# Mutating a minibinder against an Aliivibrio DinB-like domain-containing protein

Target: MPMKEREIIELSPVISGCIDELQQGLQLLNNISDRDYTHLASPYVDSSIGEHFRHILDLFYAIRTAQDEEAINYNNRRRGHLIETNKELAIKELNSIIQWLNLLPQQYLTRSISLITEVCPYVTQSHAMKSSIEREITFASLHASHHYALMKVITRLLNINTISTFGYAPTTSSFLRGDA

Starting binder: SGRRVLDALLDVARERAGPAYPAAAEVLRRGYDGRATRADVESVMSLILNVDPEDRVFQQLRDFLMNS

Every structure and every effect on binding described here comes from computation, not from experiment.

## Serine in place of Glu15

What does serine do at this position in the binder's first helix?

Prediction: The mutation is deleterious. A salt bridge to target Lys152 becomes a hydrogen bond, and the binder's backbone gains another to target Thr172. Contacts with target Val45, Asp46 and Leu150 are lost elsewhere, which may outweigh that gain.

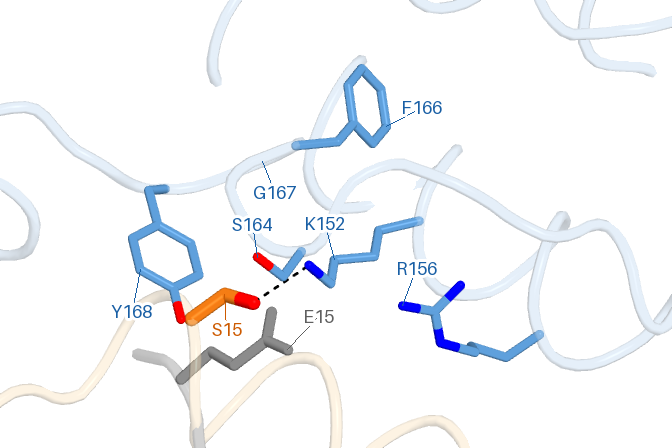
Serine (orange) replaces Glu15 (gray), with target residues including Lys152 and Tyr168 in blue. These views use one predicted model apiece and draw its polar contacts as dashes; a bond that most other predictions lack is treated as absent in the text.

## Leucine in place of Val51

How does a longer side chain fare in this binder loop?

Prediction: It is strongly deleterious. Valine rests against target His146 and Leu150, whereas the leucine variant cannot be placed reliably. Crowding is possible, but there are no contacts to confirm it.

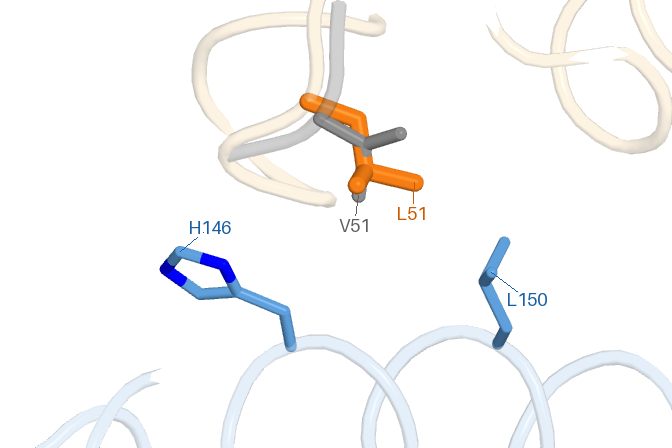
Leucine replaces Val51, shown with target His146 and Leu150.

## Proline in place of Arg4

What happens with proline early in the binder's first helix?

Prediction: The effect is beneficial, and proline stays. Arginine touches target Tyr44 and Leu157, hydrogen-bonding to the latter's backbone; proline keeps only Tyr44. Its rigid ring may suit both the helix start and the aromatic neighbour, though contacts alone do not explain the gain.

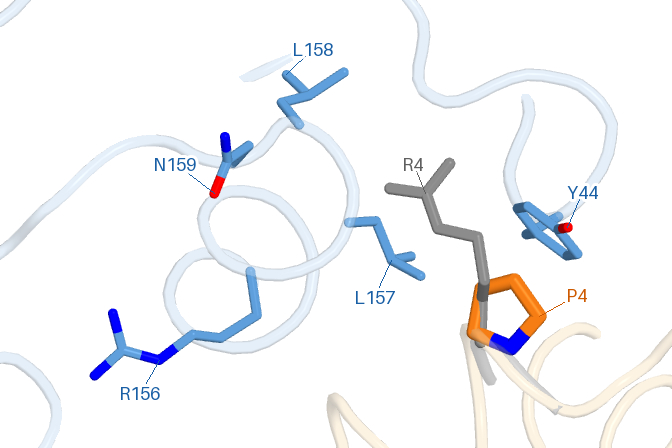
Proline replaces Arg4 near target Tyr44 and Leu157.

## Threonine in place of Asp55

Does removing a charge from the binder's loop matter?

Prediction: This variant is deleterious relative to the best design so far. Both residues merely graze target Leu150, leaving the cause unclear.

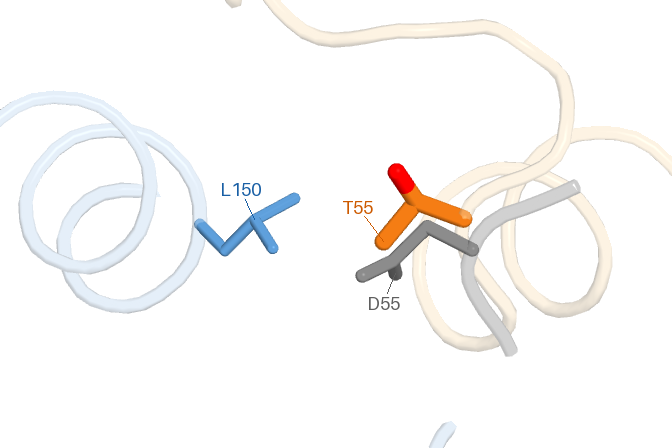
Threonine replaces Asp55 near target Leu150.

## Glutamate in place of Arg16

What follows from reversing this charge in the binder's first helix?

Prediction: The reversal is deleterious. Arginine hydrogen-bonds to the backbone of target Gly167 and lies against it and Tyr168. Glutamate only brushes target Lys152, probably because it is shorter and cannot donate that bond.

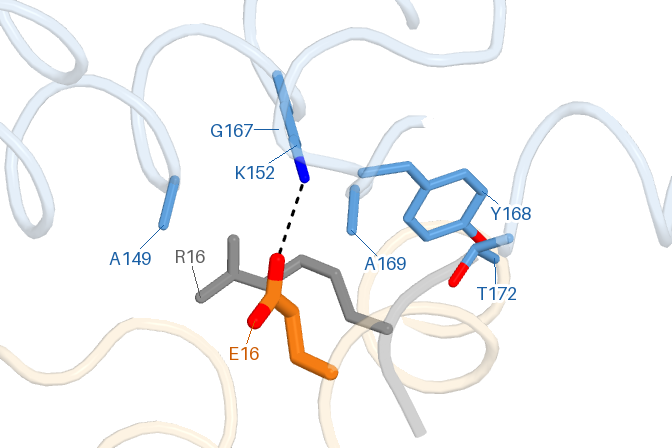
Glutamate replaces Arg16 near target Lys152, Gly167 and Tyr168.

## Isoleucine in place of Val12

What does one extra carbon do on the binder's first helix?

Prediction: It has a deleterious effect. Isoleucine keeps valine's contacts with target Lys152 and Val153 and adds Arg156. Despite other gains, binder Asn50 and Gln60 lose hydrogen bonds to target His146 and Asp46, suggesting that the added bulk shifts the interface.

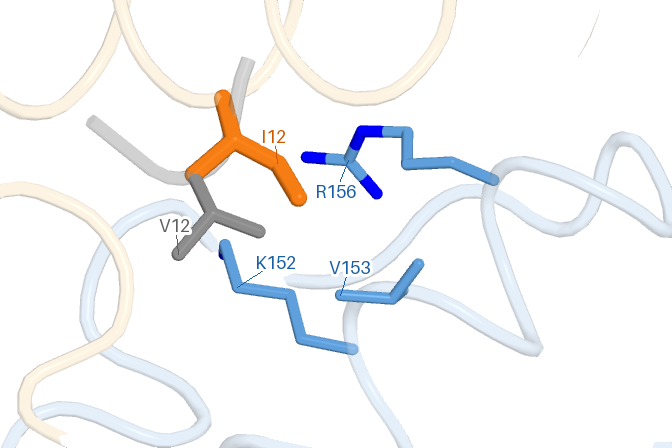
Isoleucine replaces Val12 near target Lys152, Val153 and Arg156.

## Isoleucine in place of Leu49

Does side-chain branching matter in the binder's third helix?

Prediction: Moving the branch is deleterious. Isoleucine retains leucine's contact with target Ala149 and also reaches Val153, so the contacts do not account for the result.

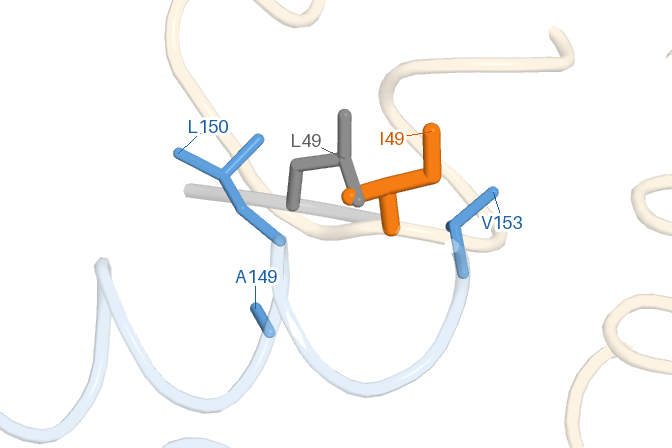
Isoleucine replaces Leu49 near target Ala149, Leu150 and Val153.

## Threonine in place of Arg16

How does a small, uncharged residue fare at binder position 16?

Prediction: Threonine is deleterious. It still touches target Tyr168 but loses the hydrogen bond to target Gly167, while binder Asp11 loses its salt bridge to target Arg156. Glutamate's negative charge was probably not its only drawback.

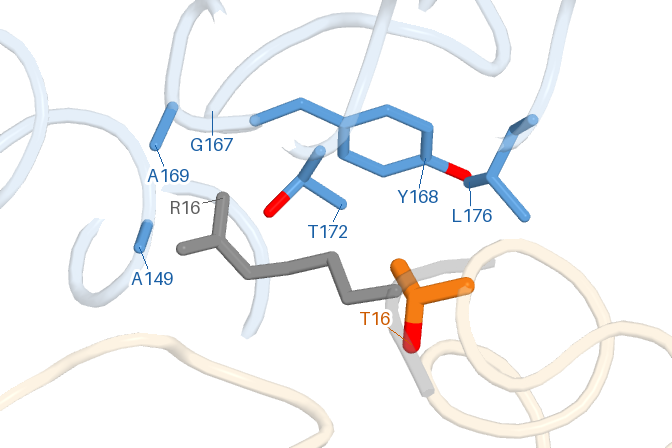
Threonine replaces Arg16 near target Gly167 and Tyr168.

## Glutamate in place of Pro4

What if the binder's new proline becomes an acid?

Prediction: The result is strongly deleterious. Glutamate keeps the contact with target Tyr44 and even adds a hydrogen bond, so contacts offer no explanation. Since proline outperforms both arginine and glutamate, a compact, rigid residue may suit this spot.

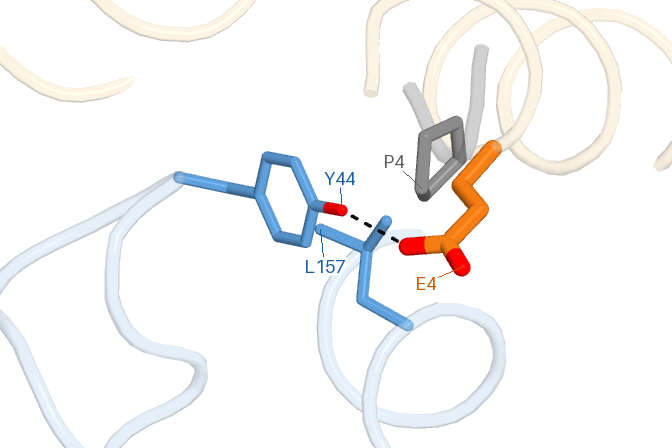
Glutamate replaces Pro4 near target Tyr44 and Leu157.

## Histidine in place of Phe64

What does a polar ring do in the binder's fourth helix?

Prediction: Histidine is beneficial and joins Pro4 in the best design so far. Like phenylalanine, it sits against target Pro43 and Tyr44, but it also hydrogen-bonds to the Pro43 backbone. The backbone of binder Ser1 bonds to target Tyr44 too. Adding polar contacts while keeping a flat ring probably helps.

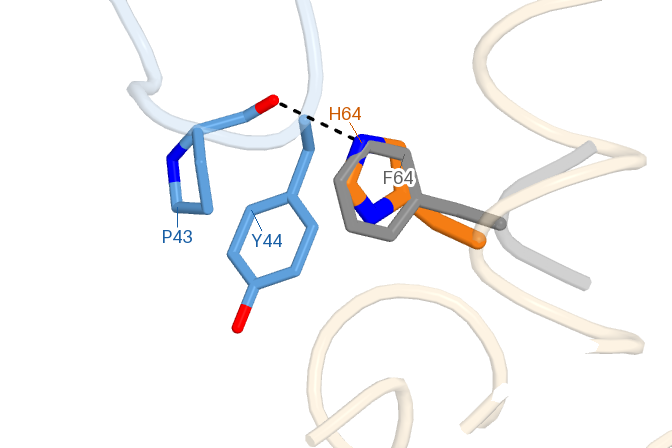
Histidine replaces Phe64 near target Pro43 and Tyr44.

## Valine in place of His64

And what about valine at the same binder position?

Prediction: This mutation is deleterious. Valine touches target Tyr44 but loses both packing and hydrogen bonding with Pro43, and binder Ser1 loses its bond. That supports the case for a polar ring.

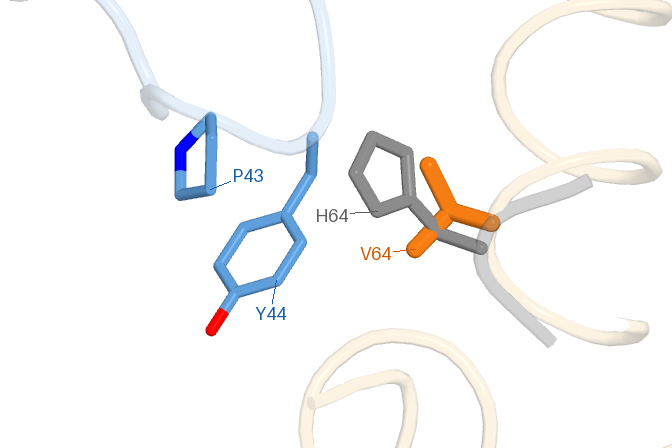
Valine replaces His64 near target Pro43 and Tyr44.

## Valine in place of Phe58

What comes of shrinking this residue in the binder's fourth helix?

Prediction: The smaller residue is deleterious. Phenylalanine scarcely reaches target Leu150, and valine makes no lasting target contact. The interface explains little; the ring may instead support the binder's own fold.

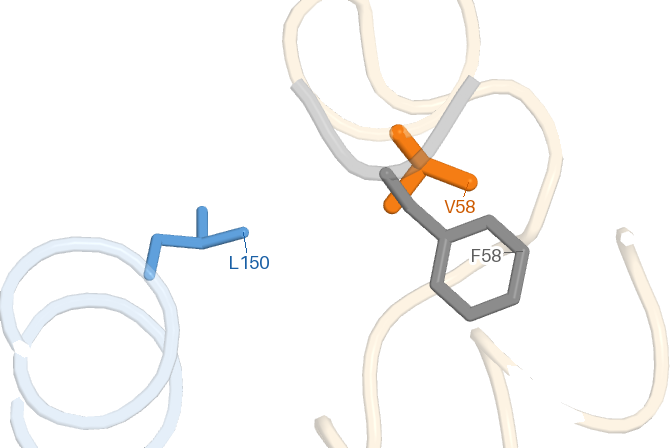
Valine replaces Phe58, shown with target Leu150.

## Glutamate in place of Gln60

How does an acid compare with an amide on the binder's fourth helix?

Prediction: The acid is deleterious. Glutamine leans on target Val45 and hydrogen-bonds to Asp46. Glutamate bonds to the Asp46 backbone but brings two negative charges together, and binder Arg56 loses its salt bridge to that aspartate. Repulsion is the likely cause.

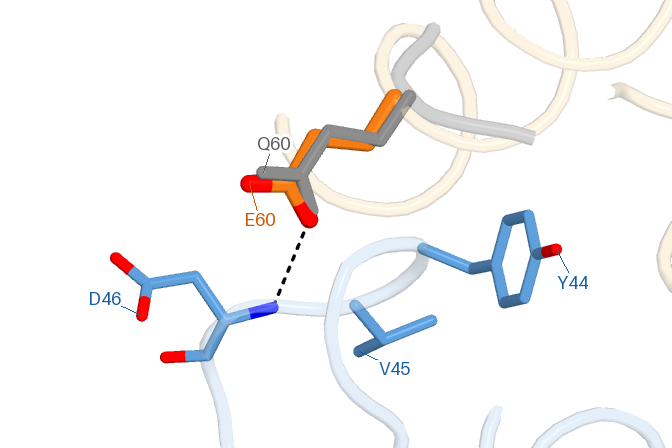
Glutamate replaces Gln60 near target Val45 and Asp46.

## Tyrosine in place of Arg16

What does a large aromatic residue do at binder position 16?

Prediction: Its effect is deleterious. The bond to the backbone of target Gly167 disappears, and tyrosine only skims target Tyr168, Thr172 and Leu176. Glutamate and threonine lose the same bond, suggesting that arginine's reach and hydrogen-bond donors matter more than size.

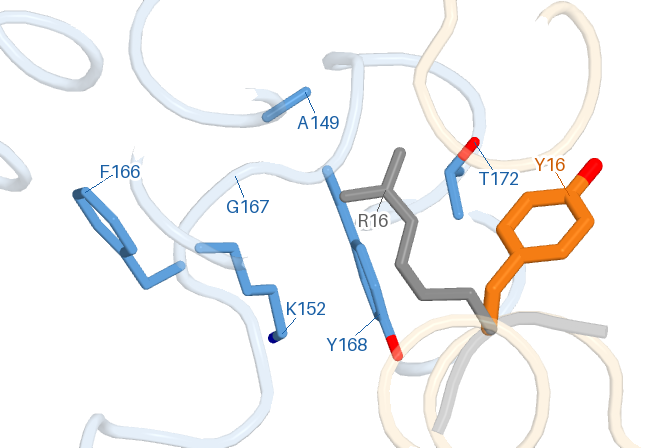
Tyrosine replaces Arg16 near target Gly167, Tyr168 and Thr172.

## Glycine in place of Asn50

What happens when this binder loop residue loses its side chain?

Prediction: The mutation is beneficial and is carried forward. Asparagine by now hardly meets target His146, whereas glycine hydrogen-bonds to it through its backbone. Binder Leu49 also regains contact with target Leu150. Glycine's flexibility may let the loop settle closer.

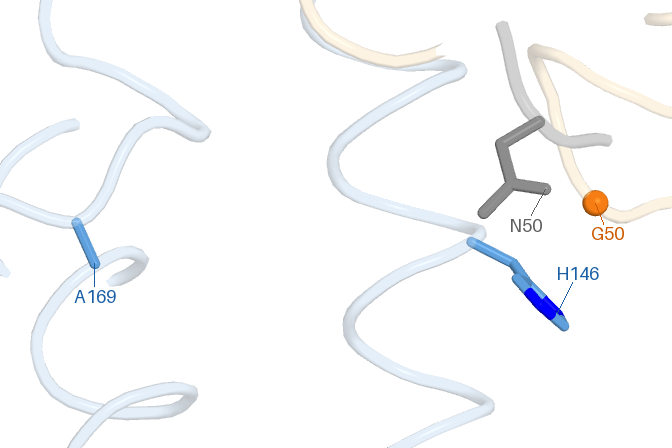
Glycine replaces Asn50 near target His146 and Ala169.

## Leucine in place of Glu15

How does a hydrophobic residue fare at binder position 15?

Prediction: Leucine is beneficial and is kept. It gives up the salt bridge to target Lys152 and nestles against that lysine, Gly167 and Tyr168, while its backbone bonds to target Thr172. Binder Arg16 gains a hydrogen bond to target Ser145, though binder Val12 leaves target Val153. Serine also made the Thr172 bond, so leucine's larger nonpolar surface is the likelier advantage.

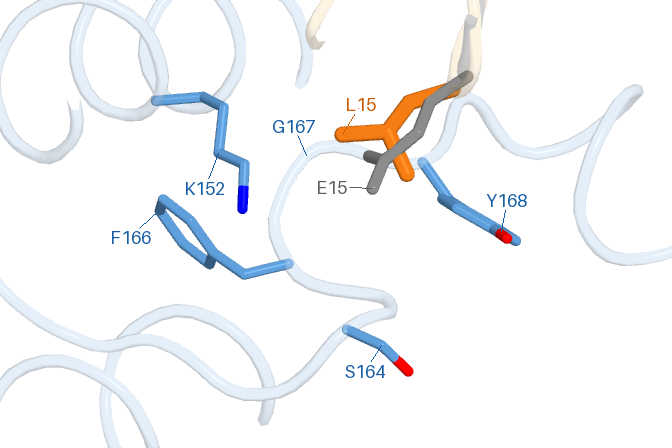
Leucine replaces Glu15 near target Lys152, Gly167 and Tyr168.

## What this target wants from a binder

The best design overall carries Pro4, Leu15, Gly50 and His64. Its interface is confidently modelled, and its predicted binding is far better than the starting design's.

Final binder: SGRPVLDALLDVARLRAGPAYPAAAEVLRRGYDGRATRADVESVMSLILGVDPEDRVFQQLRDHLMNS

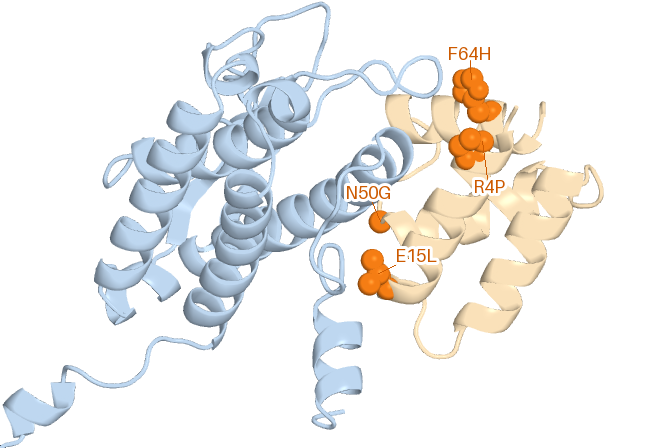
The final complex shows the target in pale blue and the binder in pale orange, with mutated side chains as orange spheres.

Along the target loop from Pro43 to Asp46, the predictions favor a compact proline at binder position 4 and a hydrogen-bonding ring at 64. Binder Arg56 and Gln60 offer target Asp46 a positive charge and a neutral amide.

Around target Lys152, Gly167 and Tyr168, they favor nonpolar leucine at binder position 15 and a long arginine at 16 that reaches the target backbone. Against the target helix from His146 to Arg156, they favor glycine at binder position 50 and the original hydrophobic shapes of Val12, Leu49 and Val51, with Asp11 supplying a salt bridge.

The predictions argue against glutamate at binder positions 4, 16 and 60, extra bulk at 12 and 51, and treating Asp55 or Phe58 as dispensable because they hardly touch the target. An added contact does not by itself improve predicted binding.